# Reading a nanobody interface residue by residue

One tryptophan stands out at this binding site. It is the only one there, set among tyrosine, prolines and aliphatic side chains, with acidic residues close by. A binder therefore meets both greasy and charged surface, and each of its side chains has to suit its own patch. The target is a DUF6881 domain-containing protein from *Zooshikella ganghwensis*, and the binder is a nanobody, which contacts it mostly through three loops, CDR1, CDR2 and CDR3.

Target sequence: MNYIKARWLHSDKDYPYLIYSEFSEDRYETRKVEVFYNNEYGFASEYKHTAKTRLGLAPIPSIQELQSNPEFEVGILTKEQFENIWITAINQ

Starting nanobody sequence: QVQLVESGGGLVQPGGSLRLSCAASRSLSSIYLFGWYRQAPGKERESVASHTSRGNIDYADSVKGRFTISRDNAKNTVYLQMNSLKPEDTAVYYCTTILLFMSEESWGQGTQVTVSS

Predicted complex (target, then binder):
């Protein structure tokens, strides 16, 4: 499993500004946490999700591709860092 | 939300050419895949061409060698060059996109292409 935090630089209030993604070796998301501008958390997994959050349709690009993309500020997470955010999101 | 606006449709004779354009409201750098679909009256919508951010291009067998998909990142615009048009190419053509991290495909409103003698 791989874990990333992406800050998405945009002005659309309907989209999240922070995305925490867990994705497998095939590079498709398995769990996700989104943070919206009102500081609401959304989450998604294969089996459950909040109203506005779903697993993405596209495979996650390489970290180098994401880091070179001007719309995103991307960092690698540990599993523990992701789990802490996940627990926060599901216990809202 | 990505807004997509198609243009360039019209009436053309068999053997003619048209260039469809699709202007995107968001930078193409967040787009993983863009594509063109078409739907003729009474038929199912079908994929025509697709282009991923990694450079993979796919065409329907019925349009290979006649249609070319491309993009202009500076203009946030994607194109479908349609050559050697046939009556069976008559349809409404839709531009579509899939954004990185997002769960749904965005669609334009469509542009009519009519090929008749």
């Amino acid at each position: 499993m791989n874990y990333i935090k992406a800050r998405w630089l945009h002005s659309d209030k309907d989209y999240p500004y922070l995305i925490y993604s867990e994705f497998s070796e095939d590079r498709y998301e398995t769990r996700k946490v989104e943070v919206f501008y009102n500081n609401e958390y959304g989450f998604a997994s294969e089996y459950k999700h909040t109203a506005k959050t779903r697993l993405g349709l596209a495979p996650i690009p390489s970290i180098q591709e994401l880091q070179s993309n001007p719309e995103f500020e991307v960092g690698i997470l540990t599993k523990e860092q992701f789990e802490n955010i996940w627990i926060t999101a599901i216990n809202q | 939300q990505v807004q997509l606006v198609e243009s360039g449709g019209g009436l053309v004779q068999p053997g003619g050419s048209l260039r469809l354009s699709c202007a995107a409201s968001r930078s193409l750098s967040s787009i993983y895949l863009f594509g063109w679909y078409r739907q003729a009256p009474g038929k199912e919508r079908e994929s025509v061409a697709s282009h991923t951010s990694r450079g993979n291009i796919d065409y329907a067998d019925s349009v290979k060698g006649r249609f070319t998909i491309s993009r202009d990142n500076a203009k946030n615009t994607v194109y479908l060059q349609m050559n050697s048009l046939k009556p069976e190419d008559t349809a409404v053509y839709y531009c579509t996109t899939i954004l990185l991290f997002m769960s749904e495909e965005s669609w334009g409103q469509g542009t009519q292409v009519t090929v008749s003698s």

Numbering runs sequentially along each chain as shown. All structures and binding effects here are computed estimates, not measurements, and only experiments could confirm them.

In the starting model, the binder's Phe101, in CDR3, lies against the target's Ile4, Ala6, Ile19, Ile60, Leu66 and Phe72. Its neighbors Leu99 and Met102 reach the distinctive Trp8. In CDR1, Arg26 forms a salt bridge with the target's Asp12, and in CDR2, Arg54 forms one with Glu65. Each mutation below is made on the current lead, the best design so far.

## CDR3 and the hydrophobic pocket

Step 1 is S103A. Ser103 sits in CDR3 and packs against the target's Arg54, with no hydrogen bond of its own. Following S103A, the complex with the target is predicted to be more stable. Ala103 keeps the packing on Arg54, while the binder's Glu104 gains a hydrogen bond and packing on Tyr15, and the backbone of Gln1 now bonds to Tyr15. The lost hydroxyl had no modelled partner, which may be why removing it costs nothing. S103A is carried forward.

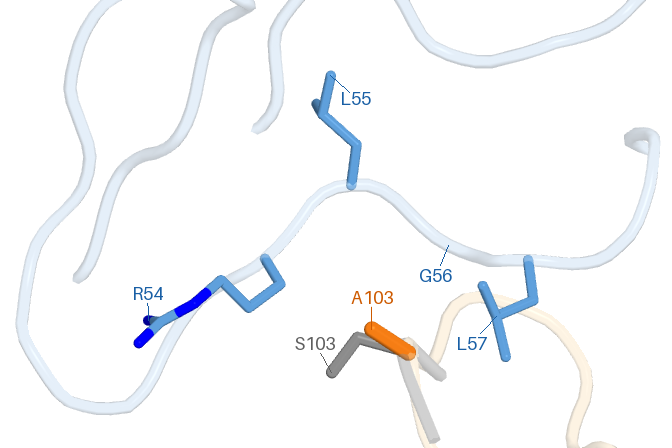
S103A in close-up, with the old side chain gray, the new one orange and the target's Arg54, Leu55, Gly56 and Leu57 blue. Here and below, any dashes link polar atoms that lie close in one sampled model; the discussion ignores those that don't recur across predictions.

Step 2 is F101G. Phe101 fills the pocket described above, and its backbone also hydrogen-bonds to the target's Lys32. F101G is likely, relative to the current lead, strongly detrimental to binding the target. The model no longer places the binder with confidence, so there are no new contacts to interpret. Glycine has no side chain to offer a nonpolar pocket, which probably accounts for much of the loss. The lead is unchanged.

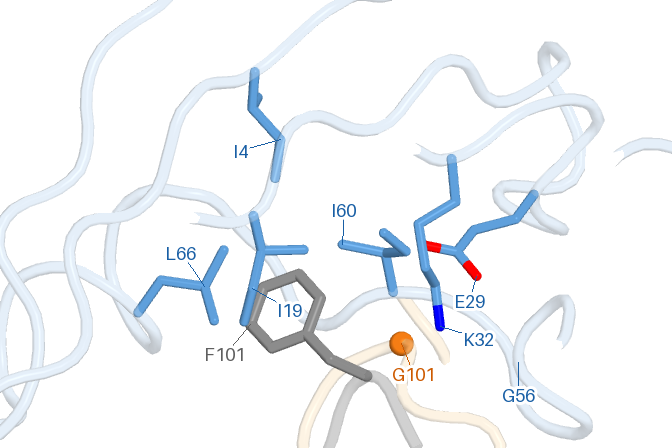
F101G, shown with the target's Ile4, Ile19, Glu29, Lys32, Gly56, Ile60 and Leu66.

Step 3 is F101A, at the same position and against the same pocket. Alanine restores a small nonpolar group where glycine had none. Per the model, F101A probably lowers affinity for the target by a wide margin. Again the predicted placement cannot be trusted. A methyl group is nonpolar but likely too small to replace the phenylalanine ring. Phe101 stays.

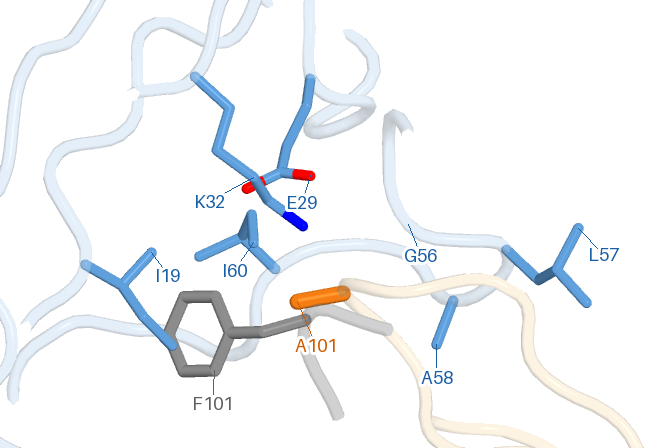
F101A laid onto the earlier design's pose, with the target's Ile19, Glu29, Lys32, Gly56, Leu57, Ala58 and Ile60.

## CDR2 beside Glu65, and the acid at Tyr15

Step 4 is R54G, in CDR2. The binder's Arg54 pairs its positive charge with the target's Glu65 in a salt bridge. After R54G, the binder is predicted to hold on to the target more tightly than the current lead does. The salt bridge is gone, but the backbone of Gly54 now hydrogen-bonds to Glu65. Perhaps the small residue lets the backbone do a job that the long side chain had been doing. R54G joins S103A in the lead.

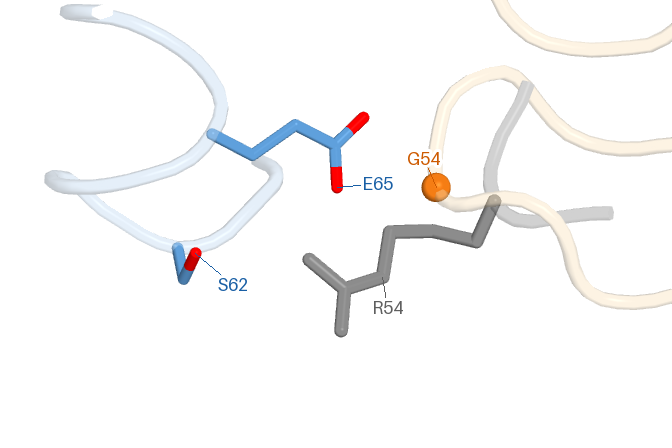
R54G, shown with the target's Ser62 and Glu65.

Step 5 is E104Y, back in CDR3. Glu104 both hydrogen-bonds to the target's Tyr15 and packs against it. Introduce E104Y and what you get is a steep predicted decline in binding. No reliable placement emerges, so the contacts cannot show what goes wrong. A bulky ring may simply not fit where the smaller acid did. Glu104 is kept.

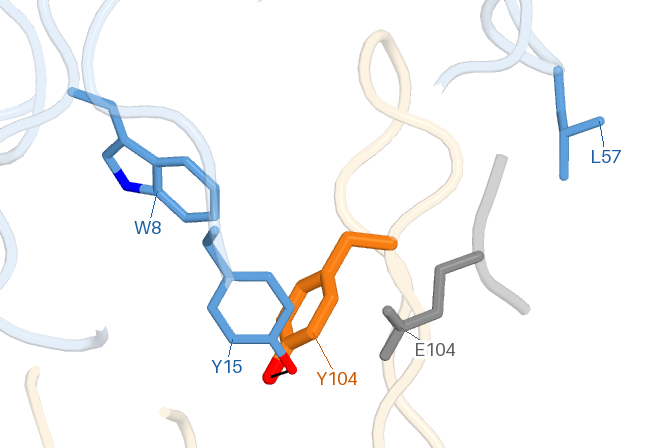
E104Y, shown with the target's Trp8, Tyr15 and Leu57.

## CDR1 against the prolines

Step 6 is Y32V. In the current lead, Tyr32 of CDR1 lies on the target's Ala58, Pro59 and Pro61. Benchmarked against that lead, the Y32V variant ranks far lower for predicted binding. Val32 still touches Ala58 and Pro61 but loses Pro59. Several small contacts appear elsewhere, including Ser29 with Glu71, while Phe101 loses its packing on Leu66. Valine is nonpolar but smaller and not aromatic, so it likely covers the prolines less well. The mutation is dropped.

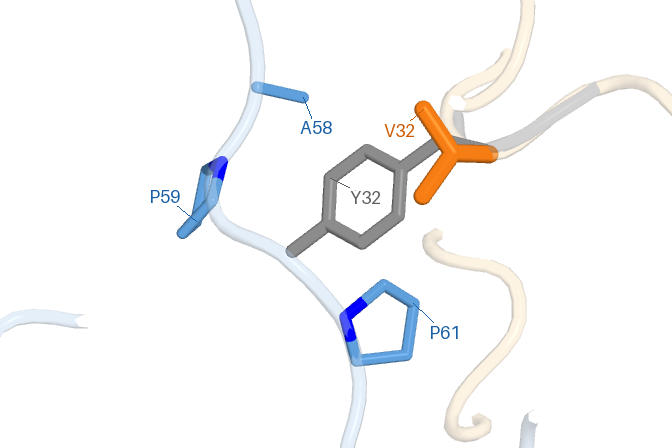
Y32V, shown with the target's Ala58, Pro59 and Pro61.

Step 7 is Y32R, which puts a long, charged side chain on the same three target residues. Following Y32R, the complex with the target is predicted to be less stable. Arg32 packs on Ala58 and Pro61, and its side chain hydrogen-bonds to the backbone of Pro59. Elsewhere, a hydrogen bond from Ser27 to Glu71 is lost and one from the backbone of Ser30 to Glu71 is gained. Like valine, arginine lacks the aromatic ring that packs on Pro59, and the new hydrogen bond does not seem to make up for it. Tyr32 remains.

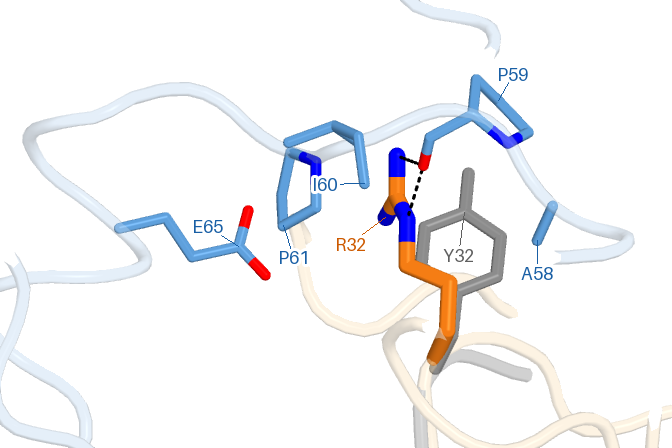
Y32R, shown with the target's Ala58, Pro59, Ile60, Pro61 and Glu65.

## Along CDR3, from Glu105 to Leu99

Step 8 is E105G. Glu105 follows Glu104 in CDR3 and only grazes the target's Leu57. E105G is likely, relative to the current lead, highly detrimental to binding the target. Gly105 grazes Leu57 just as before, so the contacts do not explain so large a drop. The lead keeps Glu105.

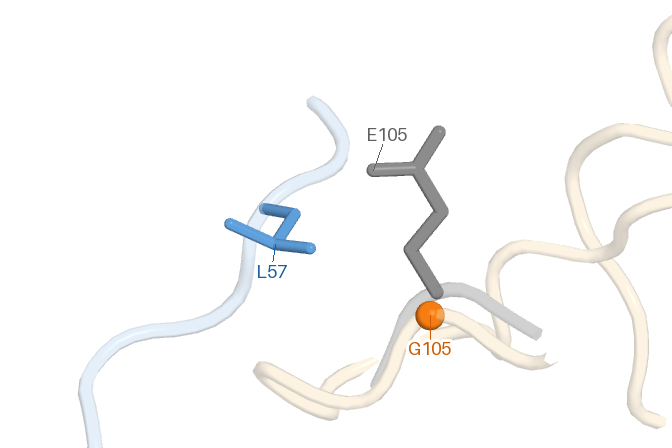
E105G, shown with the target's Leu57.

Step 9 is F101H, a return to the pocket residue, which still packs on Ile4, Ala6, Ile19, Ile60, Leu66 and Phe72. Histidine is also aromatic, but smaller and more polar. Per the model, F101H probably lowers affinity for the target severely. Once more the placement is too uncertain to read. An aromatic ring alone is apparently not enough, and histidine's polarity is a likely handicap among so many nonpolar side chains. Phe101 stays.

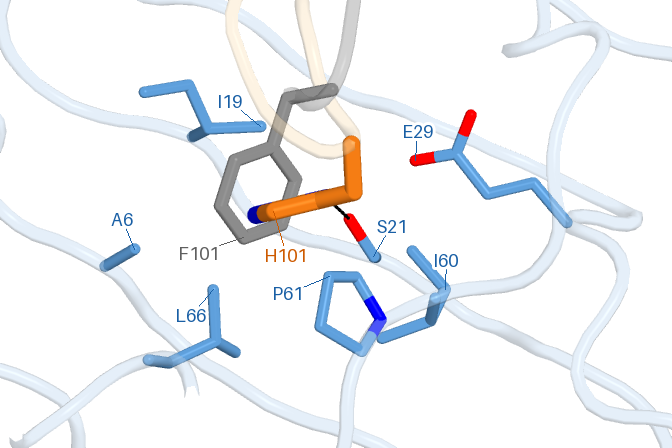
F101H, shown with the target's Ala6, Ile19, Ser21, Glu29, Ile60, Pro61 and Leu66.

Step 10 is L99M. Leu99 in CDR3 packs on the target's Tyr15 in the current lead. After L99M, the binder is predicted to hold on to the target about as tightly as the current lead does. Met99 keeps Tyr15 and adds packing on Trp8, yet the extra contact brings no visible gain. The two side chains are both nonpolar and similar in size, which fits a near tie. With no improvement, Leu99 is retained.

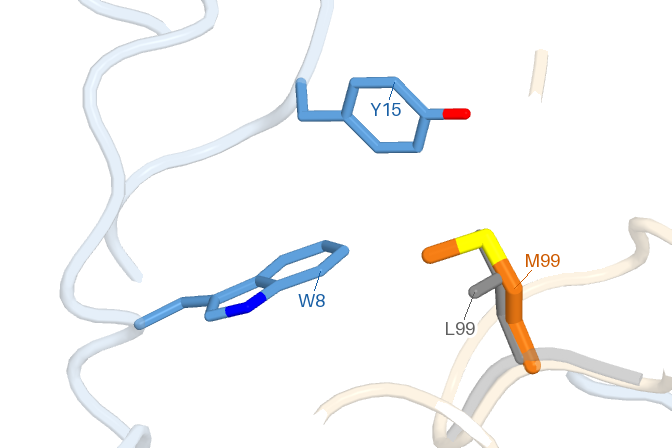
L99M, shown with the target's Trp8 and Tyr15.

## Gly54 and Ile98

Step 11 is G54Q, which tests the CDR2 position again. Gly54 now meets the target's Glu65 through a backbone hydrogen bond. Introduce G54Q and what you get is a predicted decline in binding. Gln54 makes only slight contact with Pro61 and Glu65, and the backbone bond is gone. Glutamine and the original arginine are both long, and both rank below glycine, so bulk here may be a disadvantage. Gly54 stays.

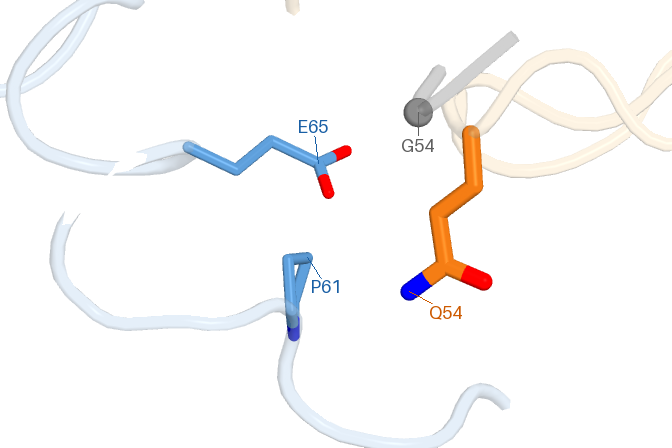
G54Q, shown with the target's Pro61 and Glu65.

Step 12 is I98Y. Ile98, near the start of the CDR3 contact stretch, lightly touches the target's Leu57 and Ala58. Benchmarked against the current lead, the I98Y variant ranks far lower for predicted binding. Tyr98 has no lasting contact with the target. The larger, more polar side chain may fit poorly, though losing such light contacts hardly explains the size of the fall. Ile98 is kept.

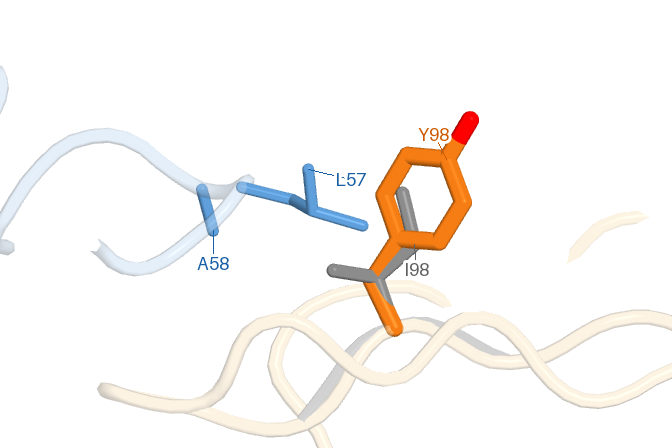
I98Y, shown with the target's Leu57 and Ala58.

## CDR1 and CDR2 at the rim

Step 13 is S29F. Ser29 in CDR1 hydrogen-bonds through its backbone to the target's Asn69 and packs on Glu71. Following S29F, the complex with the target is predicted to be more stable. Phe29 keeps the backbone bond to Asn69 and now packs on Pro70. A large nonpolar ring likely suits a proline better than serine's small polar group does. S29F enters the lead beside S103A and R54G.

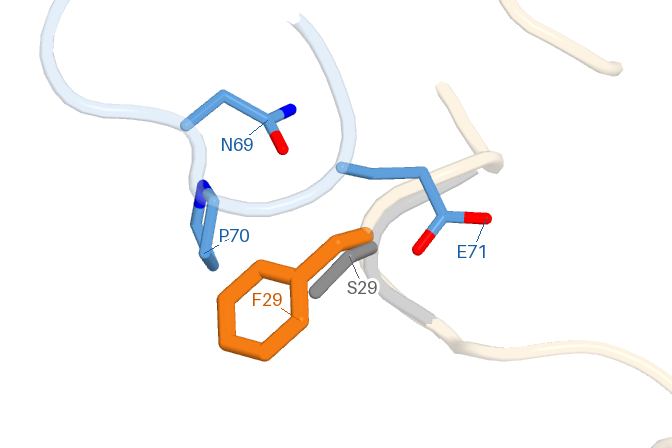
S29F, shown with the target's Asn69, Pro70 and Glu71.

Step 14 is S53D, next to Gly54 in CDR2. Ser53 hydrogen-bonds to the target's Glu65. S53D is likely, relative to the current lead, detrimental to binding the target. Asp53 has only a faint contact with Asn69, and the neighboring Gly54 loses its backbone bond to Glu65. Two negative charges near each other probably repel. Ser53 stays.

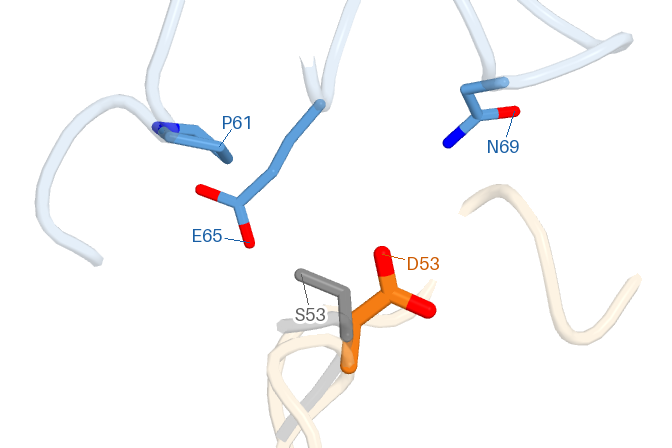
S53D, shown with the target's Pro61, Glu65 and Asn69.

Step 15 is S53R, which brings the opposite charge to the same spot by Glu65. Per the model, S53R probably lowers affinity for the target by a large amount. Arg53 packs on the target's Asp26 and Arg27 instead, and the whole binder shifts. Phe29 loses both Asn69 and Pro70, while Ser30 and Ile31 pick up other contacts. A favorable charge is evidently not sufficient, and arginine's size may be part of the problem. The lead is unchanged.

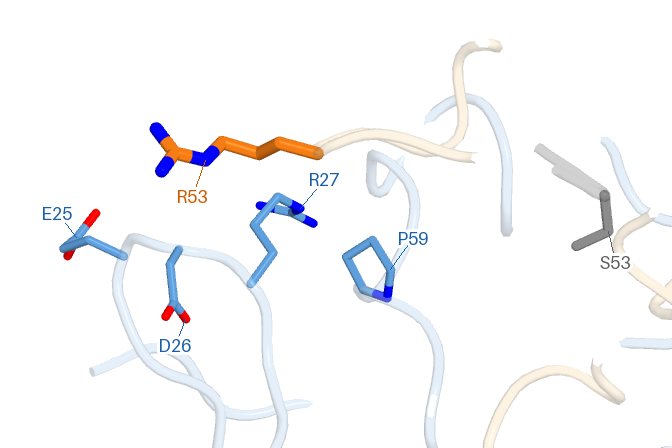
S53R, with the old binder laid onto the new pose and the target's Glu25, Asp26, Arg27 and Pro59 drawn.

## CDR3 from Glu105 back to the pocket

Step 16 is E105Y, at the residue that just brushes Leu57. After E105Y, the binder is predicted to hold on to the target more loosely than the current lead does. Tyr105 packs properly on Leu57, so added contact does not bring tighter predicted binding. Glycine and tyrosine both remove the negative charge, whose loss may matter, although no modelled contact shows how. Glu105 stays.

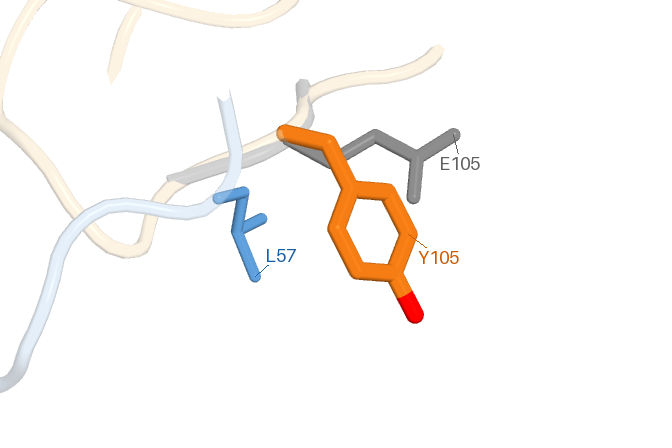
E105Y, shown with the target's Leu57.

Step 17 is M102Q. Met102 packs on the target's Trp8, Pro16 and Ile19, and its backbone bonds to that of Leu57. Introduce M102Q and what you get is no clear shift in predicted binding. Gln102 keeps Trp8 and the backbone bond, loses Pro16 and Ile19, and gains a hydrogen bond to Glu34. The polar gain plausibly offsets the nonpolar loss. Met102 is retained.

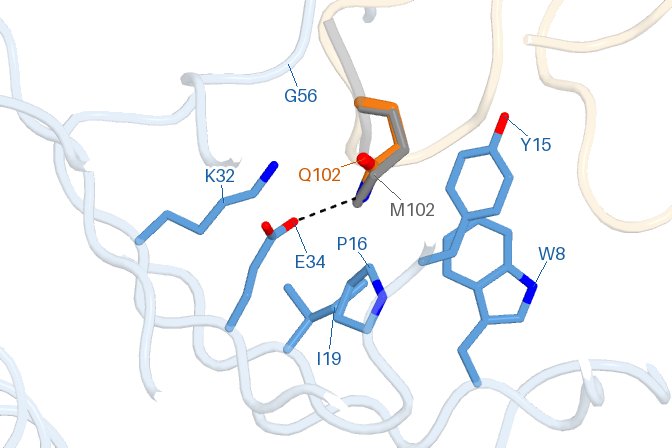
M102Q, shown with the target's Trp8, Tyr15, Pro16, Ile19, Lys32, Glu34 and Gly56.

Step 18 is F101Y, which adds a hydroxyl to the ring in the pocket. Phe101 has the same six packing partners as at the start. Benchmarked against the current lead, the F101Y variant ranks lower for predicted binding. Tyr101 keeps every partner but Leu66, along with the backbone bond to Lys32, and Met102 gains packing on Tyr15. The added polar group is probably unwelcome in nonpolar surroundings. Phe101 stays.

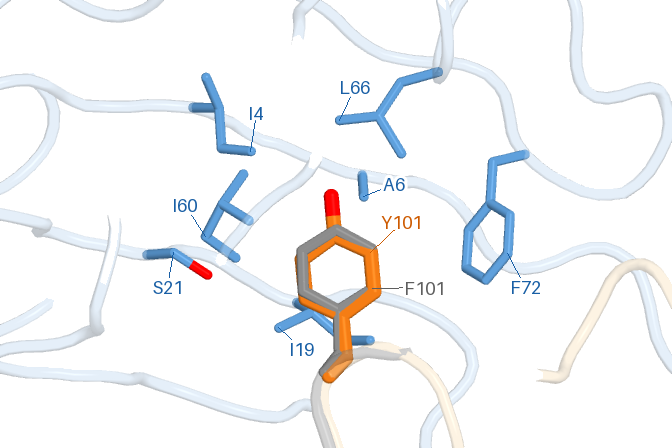
F101Y, shown with the target's Ile4, Ala6, Ile19, Ser21, Ile60, Leu66 and Phe72.

## The final design and what the target wants

The best design is the lead from step 13, carrying S103A, R54G and S29F. It is predicted to bind far better than the starting nanobody.

Final nanobody sequence: QVQLVESGGGLVQPGGSLRLSCAASRSLFSIYLFGWYRQAPGKERESVASHTSGGNIDYADSVKGRFTISRDNAKNTVYLQMNSLKPEDTAVYYCTTILLFMAEESWGQGTQVTVSS

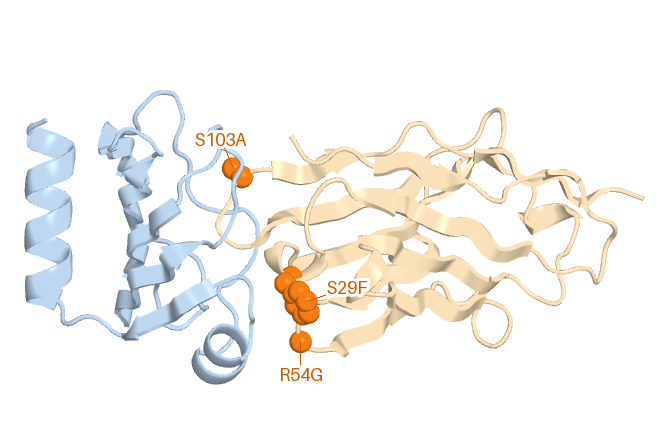
The whole final complex, with the target pale blue, the binder pale orange and the side chains that differ from the start as orange spheres.

The predictions favor, above all, a phenylalanine at position 101 to fill the pocket of Ile4, Ala6, Ile19, Ile60, Leu66 and Phe72. Glycine, alanine, histidine and tyrosine all fall short there, tyrosine by the least. At position 32, they favor tyrosine over valine or arginine against Ala58 and the prolines. At position 29, phenylalanine is preferred to serine, probably for its packing on Pro70.

Beside Glu65, the predictions favor small residues: glycine at 54 rather than arginine or glutamine, and serine at 53 rather than aspartate or arginine. A matching charge is no guarantee, since arginine loses out at both positions. Alanine at 103 is preferred to serine against the target's Arg54.

Glutamates at 104 and 105 are best left alone, although the contacts explain little at 105. Isoleucine at 98 is preferred to tyrosine. Near Trp8 and Tyr15 there is more freedom, with leucine or methionine at 99 and methionine or glutamine at 102 predicted to serve about equally. Arg26, which pairs with Asp12, and Leu100, which packs on Pro61 and Phe72, are never varied, so their importance remains untested. What to avoid, on these predictions, is polarity or lost bulk in the pocket, long side chains beside Glu65, and the assumption that more contact always means tighter binding.